Engineer: The target is HsaB, the reductase subunit of a flavin-dependent monooxygenase: MSLSSTAIEPLRFREALGHYASGITVITTHLEDEPIGFTCQSFHSVSMSPPLVSFSVMSSSGSYPKIRQAGRFAVNILSDEQVRISKQFARRGTDKWHEVEWRESPLGNPIIAGSLHWLDCEIYAEHAAGDHLIVIGEVKALNLQEAAATQPLLYYKGQYRNIAEHCEA

The starting nanobody, numbered sequentially along its chain, is: DVQLVESGGGLVQPGGSLRLSCVASGFLISSYWMGWVRQAPGKGLEWVSEISPSGSTDYADSVKGRFAISRDNAKNTLYLQMNRLKPEDTAVYYCARGEGMIFEDFYAGQGTQVTVSS

Modelled complex:
């Protein structure tokens, strides 16, 4: 079998991936007395039994080594009123927690006020995958109350988006 | 190949102005979150400013009202106009391209030195 080696251009690959709309999360932990967090688009469900979720993060991440050390994290699913939070936790080299209200989860992880929903996790597994790590979390607690009238914050083709009020056929 | 080449740094007195430029090649700056980060001597990186693909801008509180980020898509060039410079603005300034959502991860150029001193 003759194989033609055609490299995927990184910019074309990123552009193609941008067609897949996502929600936005902030992954948080508490290491000693320091709250830690970063904005994450790569959140996915993994398993029902046990209840597992995942995210991926660059191997060079500034935030993930601290989350690994803590062994636990919360997933804060952002609402459409939280563009500021999303941007703030995406900016390395800033005070990410400036004017951020939060409270502790059952596992002691920061739950950001105004989040649409949250999941409270222990690290279950970690897998190297190219230039990233895939992190699996086992959900130990989750938000039991729905936030009224709040819609998710979305990301599509490199831009923040909102859900249209309703989808008609 | 992706390259970011910064220029326009130099020595300036407090209250002065400088305009930094960043010529990009290998990609279109209009398609990415672009921005400026800086590193003062002995300090970590500090986010300074960003411009979205749609052209909306944001600034660190320490520079808001004094700095202006802009771009020229036809020249594939990003700019940072720096006014009323203070000694605290002394740093190496890096042009940055966001690798995902904004500046969670980014590519940066080699940087250009800005020194504000009397």
């Amino acid at each position: 079998m003759s194989l033609s080696s055609t490299a995927i251009e990184p910019l074309r690959f990123r552009e193609a991936l941008g067609h897949y709309a996502s929600g936005i999360t902030v992954i948080t932990t508490h290491l000693e007395d320091e709250p830690i967090g970063f904005t994450c688009q790569s959140f996915h469900s993994v398993s029902m039994s046990p209840p597992l979720v995942s995210f991926s993060v660059m191997s060079s991440s500034g935030s993930y080594p601290k989350i690994r050390q803590a062994g636990r994290f919360a997933v804060n699913i952002l609402s459409d009123e939280q563009v500021r939070i999303s941007k703030q936790f995406a900016r390395r080299g800033t005070d990410k927690w400036h004017e951020v209200e939060w409270r502790e989860s059952p596992l002691g992880n920061p739950i950001i006020a105004g989040s649409l929903h949250w999941l409270d996790c222990e690290i279950y597994a970690e897998h190297a995958a190219g230039d990233h790590l895939i992190v699996i979390g086992e959900v130990k607690a989750l938000n039991l109350q729905e936030a009224a009238a709040t819609q998710p914050l979305l990301y599509y083709k490199g831009q923040y988006r909102n859900i249209a009020e309703h989808c008609e056929a | 190949d992706v390259q970011l080449v910064e220029s326009g740094g130099g020595l300036v007195q407090p209250g002065g102005s400088l305009r930094l430029s960043c010529v990009a090649s290998g990609f279109l700056i209009s398609s990415y979150w672009m921005g400026w980060v800086r590193q003062a001597p002995g300090k970590g990186l500090e986010w300074v400013s960003e411009i979205s693909p749609s052209g909306s801008t944001d600034y660190a509180d320490s520079v808001k009202g004094r700095f202006a980020i802009s771009r020229d898509n036809a020249k594939n060039t990003l700019y940072l106009q720096m006014n009323r410079l203070k000694p605290e603005d002394t740093a190496v300034y890096y042009c940055a391209r966001g690798e995902g959502m904004i500046f969670e991860d980014f590519y940066a150029g080699q940087g250009t030195q800005v020194t504000v001193s009397s």

Analyst: Every structure and outcome here is computed by a prediction model, and no binding has been measured.

Engineer: The first step puts aspartate in place of the binder's Glu50. True or false: predicted binding changes very little.

Analyst: True. Glu50, in CDR2, forms a salt bridge with the target's Arg91, and the shorter aspartate keeps it, so either acid seems able to reach. The binder's Ser54 also settles against target Gln159, without evident benefit. The start remains the working design.

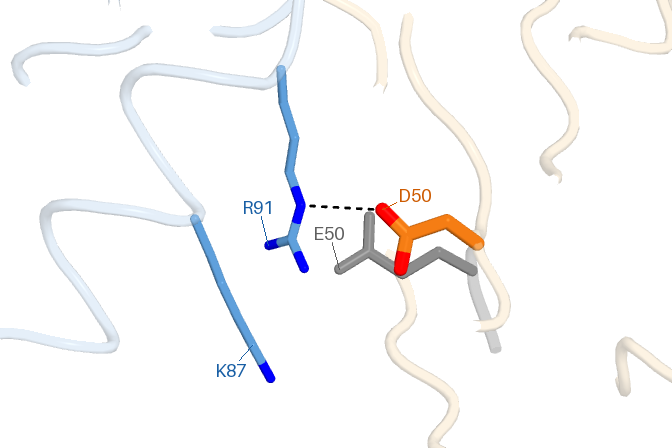
Aspartate in place of Glu50 near target Lys87 and Arg91, with the old side chain gray, the new one orange and target residues blue. Here and below, any dashes link polar atoms that lie close in one sampled model; some don't hold up in repeat predictions, and the text doesn't count them.

Engineer: Is glutamate in place of Ile102, with phenylalanine in place of Glu104, an improvement?

Analyst: No, it's a large predicted setback, and we keep neither. Ile102 lightly touches the target's Ala90, Tyr155 and Tyr160, and Glu104 grazes its Phe38 and Ala90. The variant has no reliable placement on the target, and those faint contacts don't explain why.

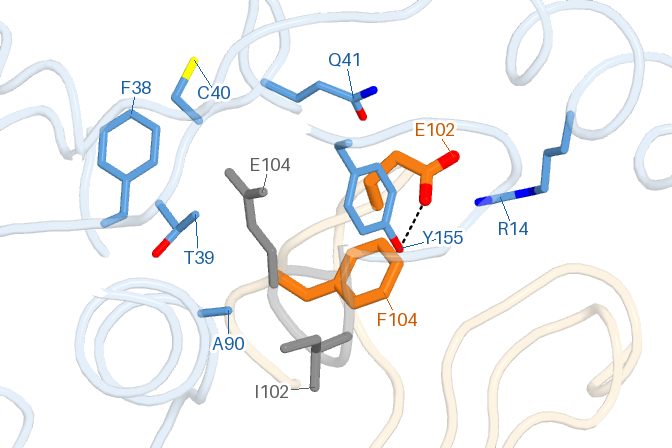
Glutamate in place of Ile102 and phenylalanine in place of Glu104, near target Phe38, Ala90 and Tyr155.

Engineer: Gain, loss or no change from leucine in place of Ser54 and tyrosine in place of Asp105?

Analyst: A predicted loss, so both are dropped. Ser54 in CDR2 brushes the target's Gln159, while Asp105 rests against its Met58. The larger replacements may be hard to accommodate, but without a dependable model of the complex, neither can be singled out.

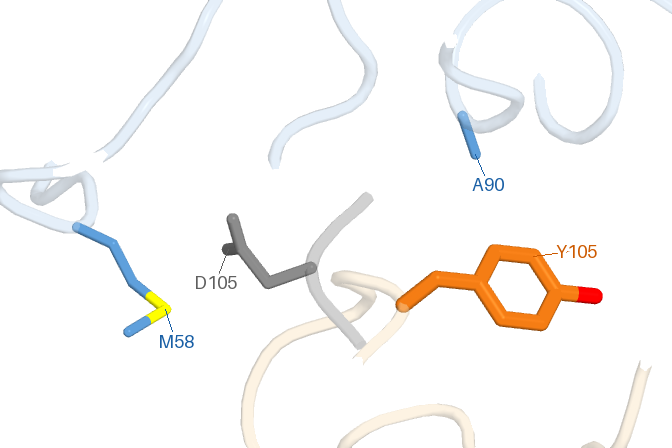
Tyrosine in place of Asp105, overlaid on the earlier design's pose, near target Met58 and Ala90.

Engineer: Characterise the outcome of arginine in place of Glu50 with alanine in place of Gly100.

Analyst: Predicted binding is severely impaired, and the working design stands. No convincing bound arrangement emerges. Arginine puts a positive charge where an acid pairs with the target's Arg91, so repulsion is plausible. Alanine may also contribute, adding a methyl group where Gly100 skims the target's Arg14 and Tyr155.

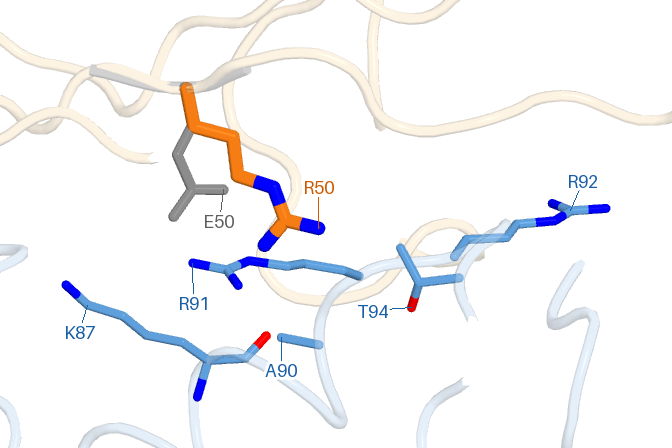
Arginine in place of Glu50, overlaid on the earlier pose, near target Lys87, Arg91 and Arg92.

Engineer: Does glutamine in place of Tyr32 make this a weaker binder?

Analyst: Not weaker; it's predicted to be much stronger, and it becomes the working design. Tyr32 in CDR1 lies against the target's Leu11, whereas glutamine hydrogen-bonds to Arg14. Elsewhere, the binder's Gly98 backbone also bonds to that arginine, Ile102 packs against target Thr39, and Phe103 makes a backbone-to-backbone hydrogen bond with target Arg92.

Packing is lost between Trp33 and target Lys87, and between Met101 and target Gln41. My inference is that a flexible amide suits the arginine's hydrogen-bond donors and lets the neighbouring binder loop seat better.

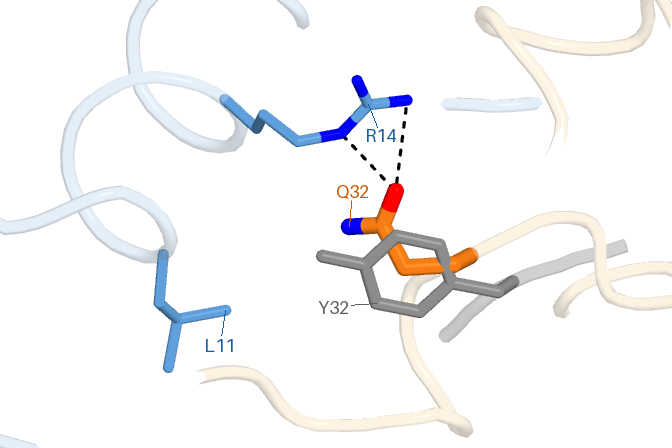
Glutamine in place of Tyr32, near target Leu11 and Arg14.

Engineer: True or false: threonine in place of Leu28, with serine in place of Ile102, makes little difference.

Analyst: False; predicted binding improves, and both carry forward. Leu28 in CDR1 has no consistent contact, while threonine just reaches the target's Leu11. Serine only brushes target Thr39 and Ala90, where isoleucine packs, and the binder's Glu99 gains packing against target Met58. A smaller residue at 102 may let the loop adjust, but either change could be responsible.

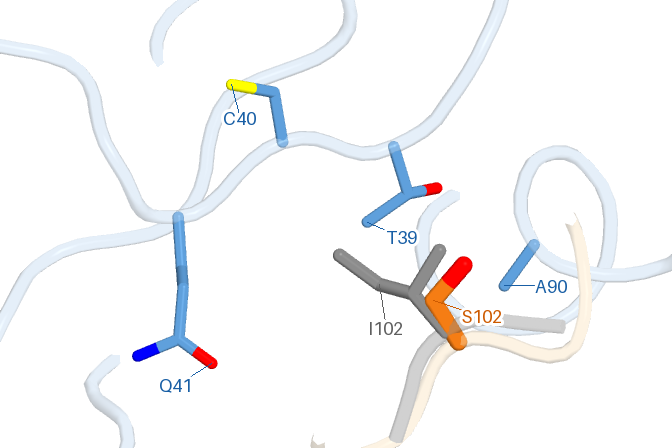
Serine in place of Ile102, near target Thr39, Gln41 and Ala90.

Engineer: Does serine in place of Pro53, with alanine in place of Gly100, improve on the working design?

Analyst: No, it's predicted to be far worse, and both are discarded. Pro53 in CDR2 grazes the target's Gly158 and Gln159, and Gly100 its Arg14 and Tyr155. The variant cannot be placed with confidence. Alanine at 100 now appears in two large losses, which is suggestive, though neither isolates it.

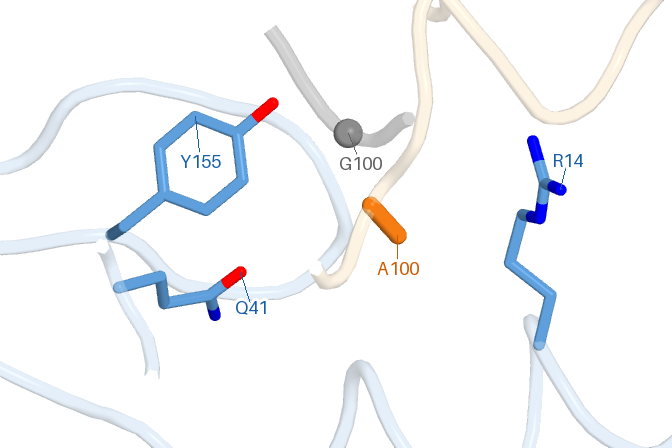
Alanine in place of Gly100, near target Arg14, Gln41 and Tyr155.

Engineer: Gain, loss or no change from tyrosine in place of Trp33 and glutamate in place of Met101?

Analyst: A large predicted loss, so neither stays. Trp33 in CDR1 hydrogen-bonds to the target's Tyr155 and the backbone of Gly158, and leans on Tyr160. Met101 nestles against target Ile24, Tyr155 and Tyr160, with a backbone hydrogen bond to Tyr155. The new contacts are uncertain, but a charge probably suits that hydrophobic patch poorly, and tyrosine may not reproduce tryptophan's fit.

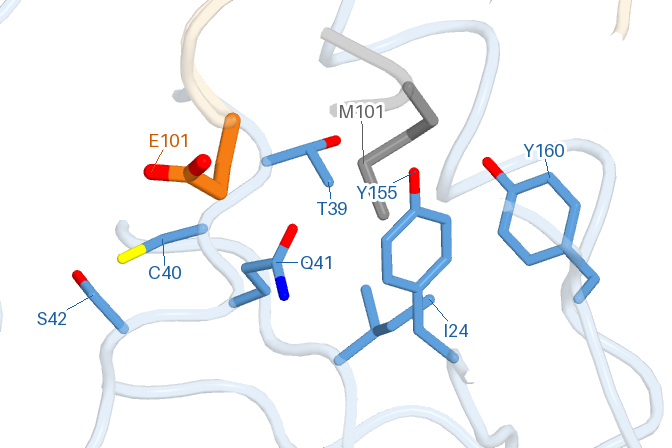
Glutamate in place of Met101, overlaid on the earlier pose, near target Ile24, Tyr155 and Tyr160.

Engineer: Characterise the outcome of threonine in place of Ser54 with tyrosine in place of Gly100.

Analyst: Modelled binding is impaired, and we keep neither. Both turn light contact into packing, threonine against the target's Gln159 and tyrosine against its Gln41 and Tyr155. However, Glu99 loses its packing with target Met58, and Phe103 its backbone bond to target Arg92. The new contacts may come at the expense of the loop's overall seating.

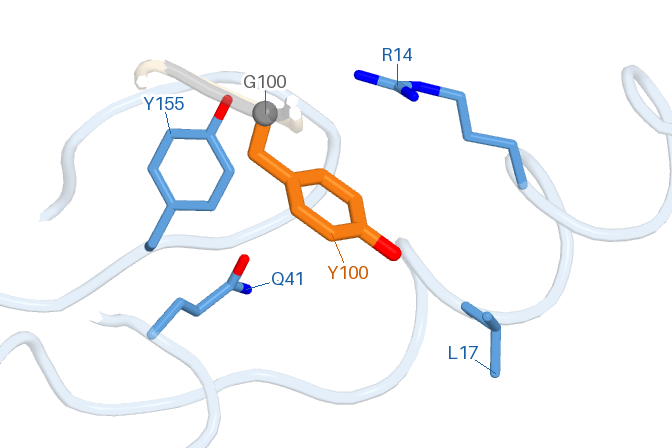
Tyrosine in place of Gly100, near target Arg14, Gln41 and Tyr155.

Engineer: Is the binder weaker with tyrosine in place of Gly98 and asparagine in place of Glu104?

Analyst: Yes, much weaker by prediction, so both are dropped. Gly98 sits at the edge of the target's Arg14, where a ring may not fit. In the working design, Glu104 packs against target Phe38, hydrogen-bonds to Ser63 and forms a salt bridge with Lys96, while its backbone bonds to Ala90 and Arg92. Shorter, neutral asparagine would forfeit the salt bridge, though there is no trustworthy pose to inspect.

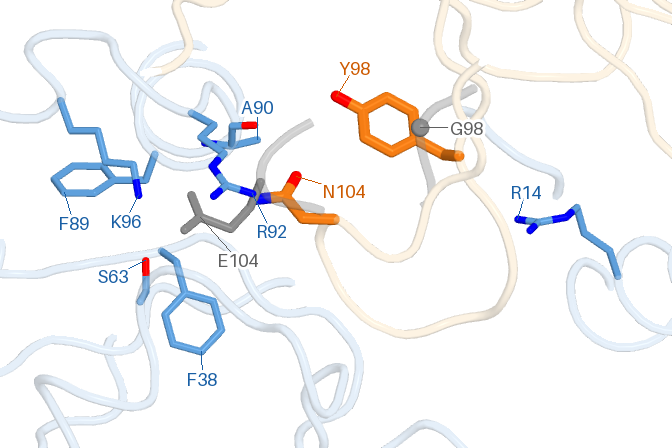
Tyrosine in place of Gly98 and asparagine in place of Glu104, overlaid on the earlier pose, near target Arg14, Ser63 and Lys96.

Engineer: True or false: leucine in place of Gly100, with valine in place of Glu104, changes binding very little.

Analyst: False; predicted binding deteriorates sharply, and the working design stands. The variant finds no clear binding position. Valine cannot supply glutamate's polar links to the target's Ser63 and Lys96, and leucine may disturb the loop beside its Arg14 and Tyr155. Their effects can't be separated.

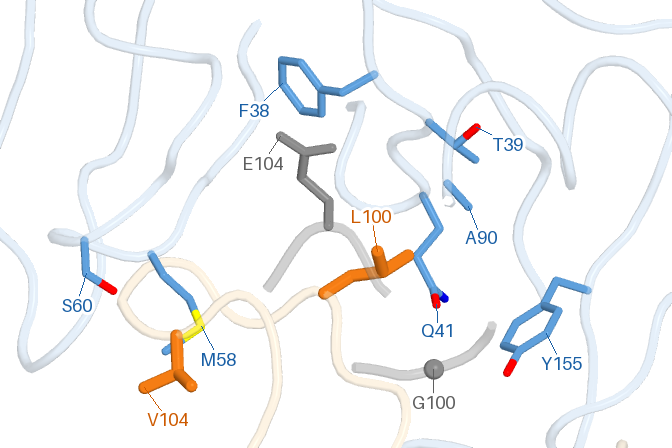
Leucine in place of Gly100 and valine in place of Glu104, overlaid on the earlier pose, near target Phe38, Ala90 and Tyr155.

Engineer: Is isoleucine in place of Phe27 an improvement?

Analyst: No, it's predicted to be on par, so phenylalanine stays. This CDR1 residue only grazes the target's Leu11 in the working design, and isoleucine makes no lasting contact. That touch appears to contribute little.

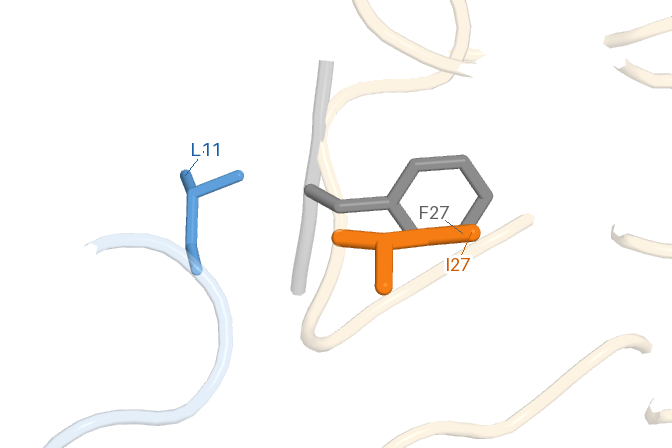
Isoleucine in place of Phe27, near target Leu11.

Engineer: Gain, loss or no change from serine in place of Glu99 and tyrosine in place of Glu104?

Analyst: A large computed loss, and neither is retained. Glu99 lies against the target's Met58 and hydrogen-bonds to its His132, which serine may be too short to reach. Tyrosine removes the charge that pairs with target Lys96. Both explanations are inferences, since the variant has no reliable bound structure.

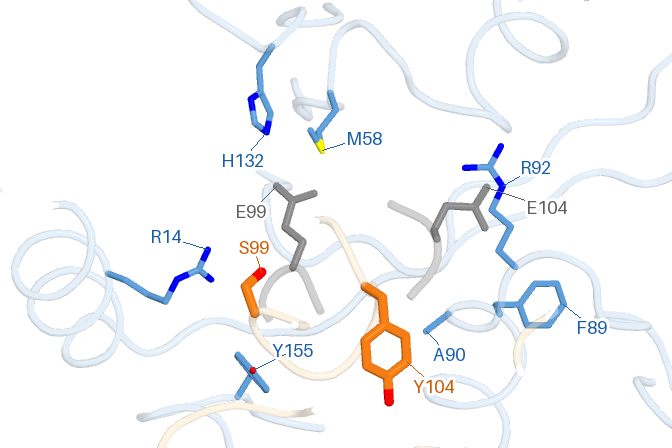
Serine in place of Glu99 and tyrosine in place of Glu104, overlaid on the earlier pose, near target Met58, Arg92 and His132.

Engineer: Characterise the outcome of glutamate in place of Gly100 alone.

Analyst: Predicted binding is greatly impaired, so glycine stays. Where glycine hardly meets the target's Arg14, glutamate packs against it and forms a salt bridge. Yet two backbone hydrogen bonds disappear, from Met101 to target Tyr155 and from Glu104 to target Arg92.

Every variant replacing this glycine fares worse, whether the side chain is small, large or charged. The loop may need a backbone shape that glycine adopts most easily.

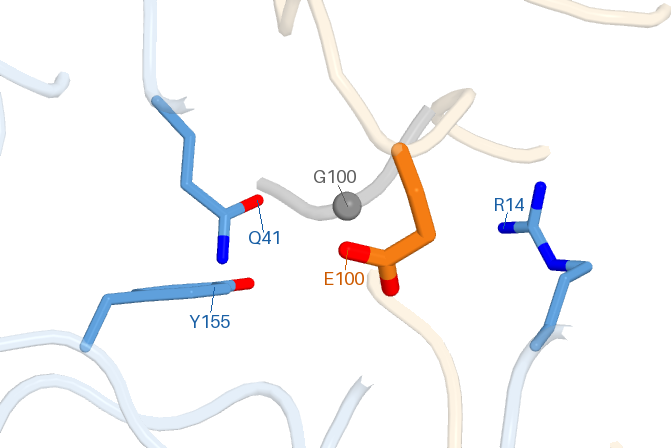
Glutamate in place of Gly100, near target Arg14, Gln41 and Tyr155.

Engineer: Does asparagine in place of Ser102, with methionine in place of Glu104, weaken the binder?

Analyst: Yes, it's expected to be far weaker, and both are rejected. Ser102 lightly touches the target's Thr39 and Ala90, and the variant's contacts are unresolved. Methionine offers length without an acid for target Lys96, which may matter, although asparagine could share the blame.

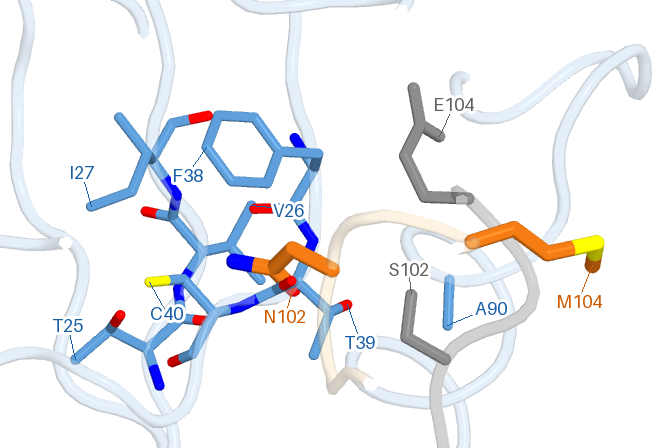
Asparagine in place of Ser102 and methionine in place of Glu104, overlaid on the earlier pose, near target Phe38, Thr39 and Ala90.

Engineer: True or false: tyrosine in place of Gly26, with leucine in place of Pro53, leaves binding much the same.

Analyst: False; predicted binding improves, and both join the working design. Position 26 in CDR1 only brushes the target's Leu11 with either residue. In CDR2, leucine packs against target Gly158 and Gln159, which proline scarcely reaches. Better coverage of that turn is a plausible reason, but this step doesn't isolate it.

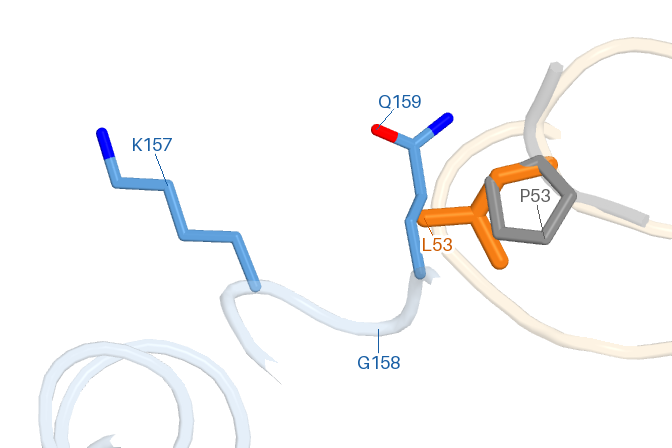
Leucine in place of Pro53, near target Lys157, Gly158 and Gln159.

Engineer: Which design ranks best overall?

Analyst: The one carrying Tyr26, Thr28, Gln32, Leu53 and Ser102, which has a confidently modelled interface and is predicted to bind far better than the start: DVQLVESGGGLVQPGGSLRLSCVASYFTISSQWMGWVRQAPGKGLEWVSEISLSGSTDYADSVKGRFAISRDNAKNTLYLQMNRLKPEDTAVYYCARGEGMSFEDFYAGQGTQVTVSS

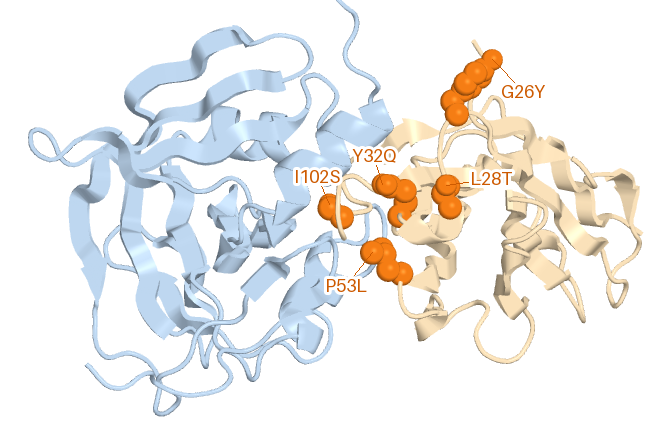
The whole final complex, with the target pale blue, the binder pale orange and side chains that differ from the start as orange spheres.

Engineer: What does this target want from a binder?

Analyst: The predictions favor glutamine at binder position 32 to hydrogen-bond with target Arg14, and an acid of either length at 50 for target Arg91. The binder's Asp58, never varied, pairs with that arginine and target Lys87. Trp33 and Met101 supply hydrophobic packing around target Tyr160, Glu99 meets target Met58 and His132, and Glu104 links target Phe38, Ser63 and Lys96. Support for those four, and for leucine at 53 and a small serine at 102, comes from contacts and paired changes.

The predictions disfavor variants with a positive charge at 50, an acid at 101, or anything tried in place of Glu104. They also favor keeping Gly100: extra contacts there come with lost backbone hydrogen bonds along the loop and weaker predicted binding.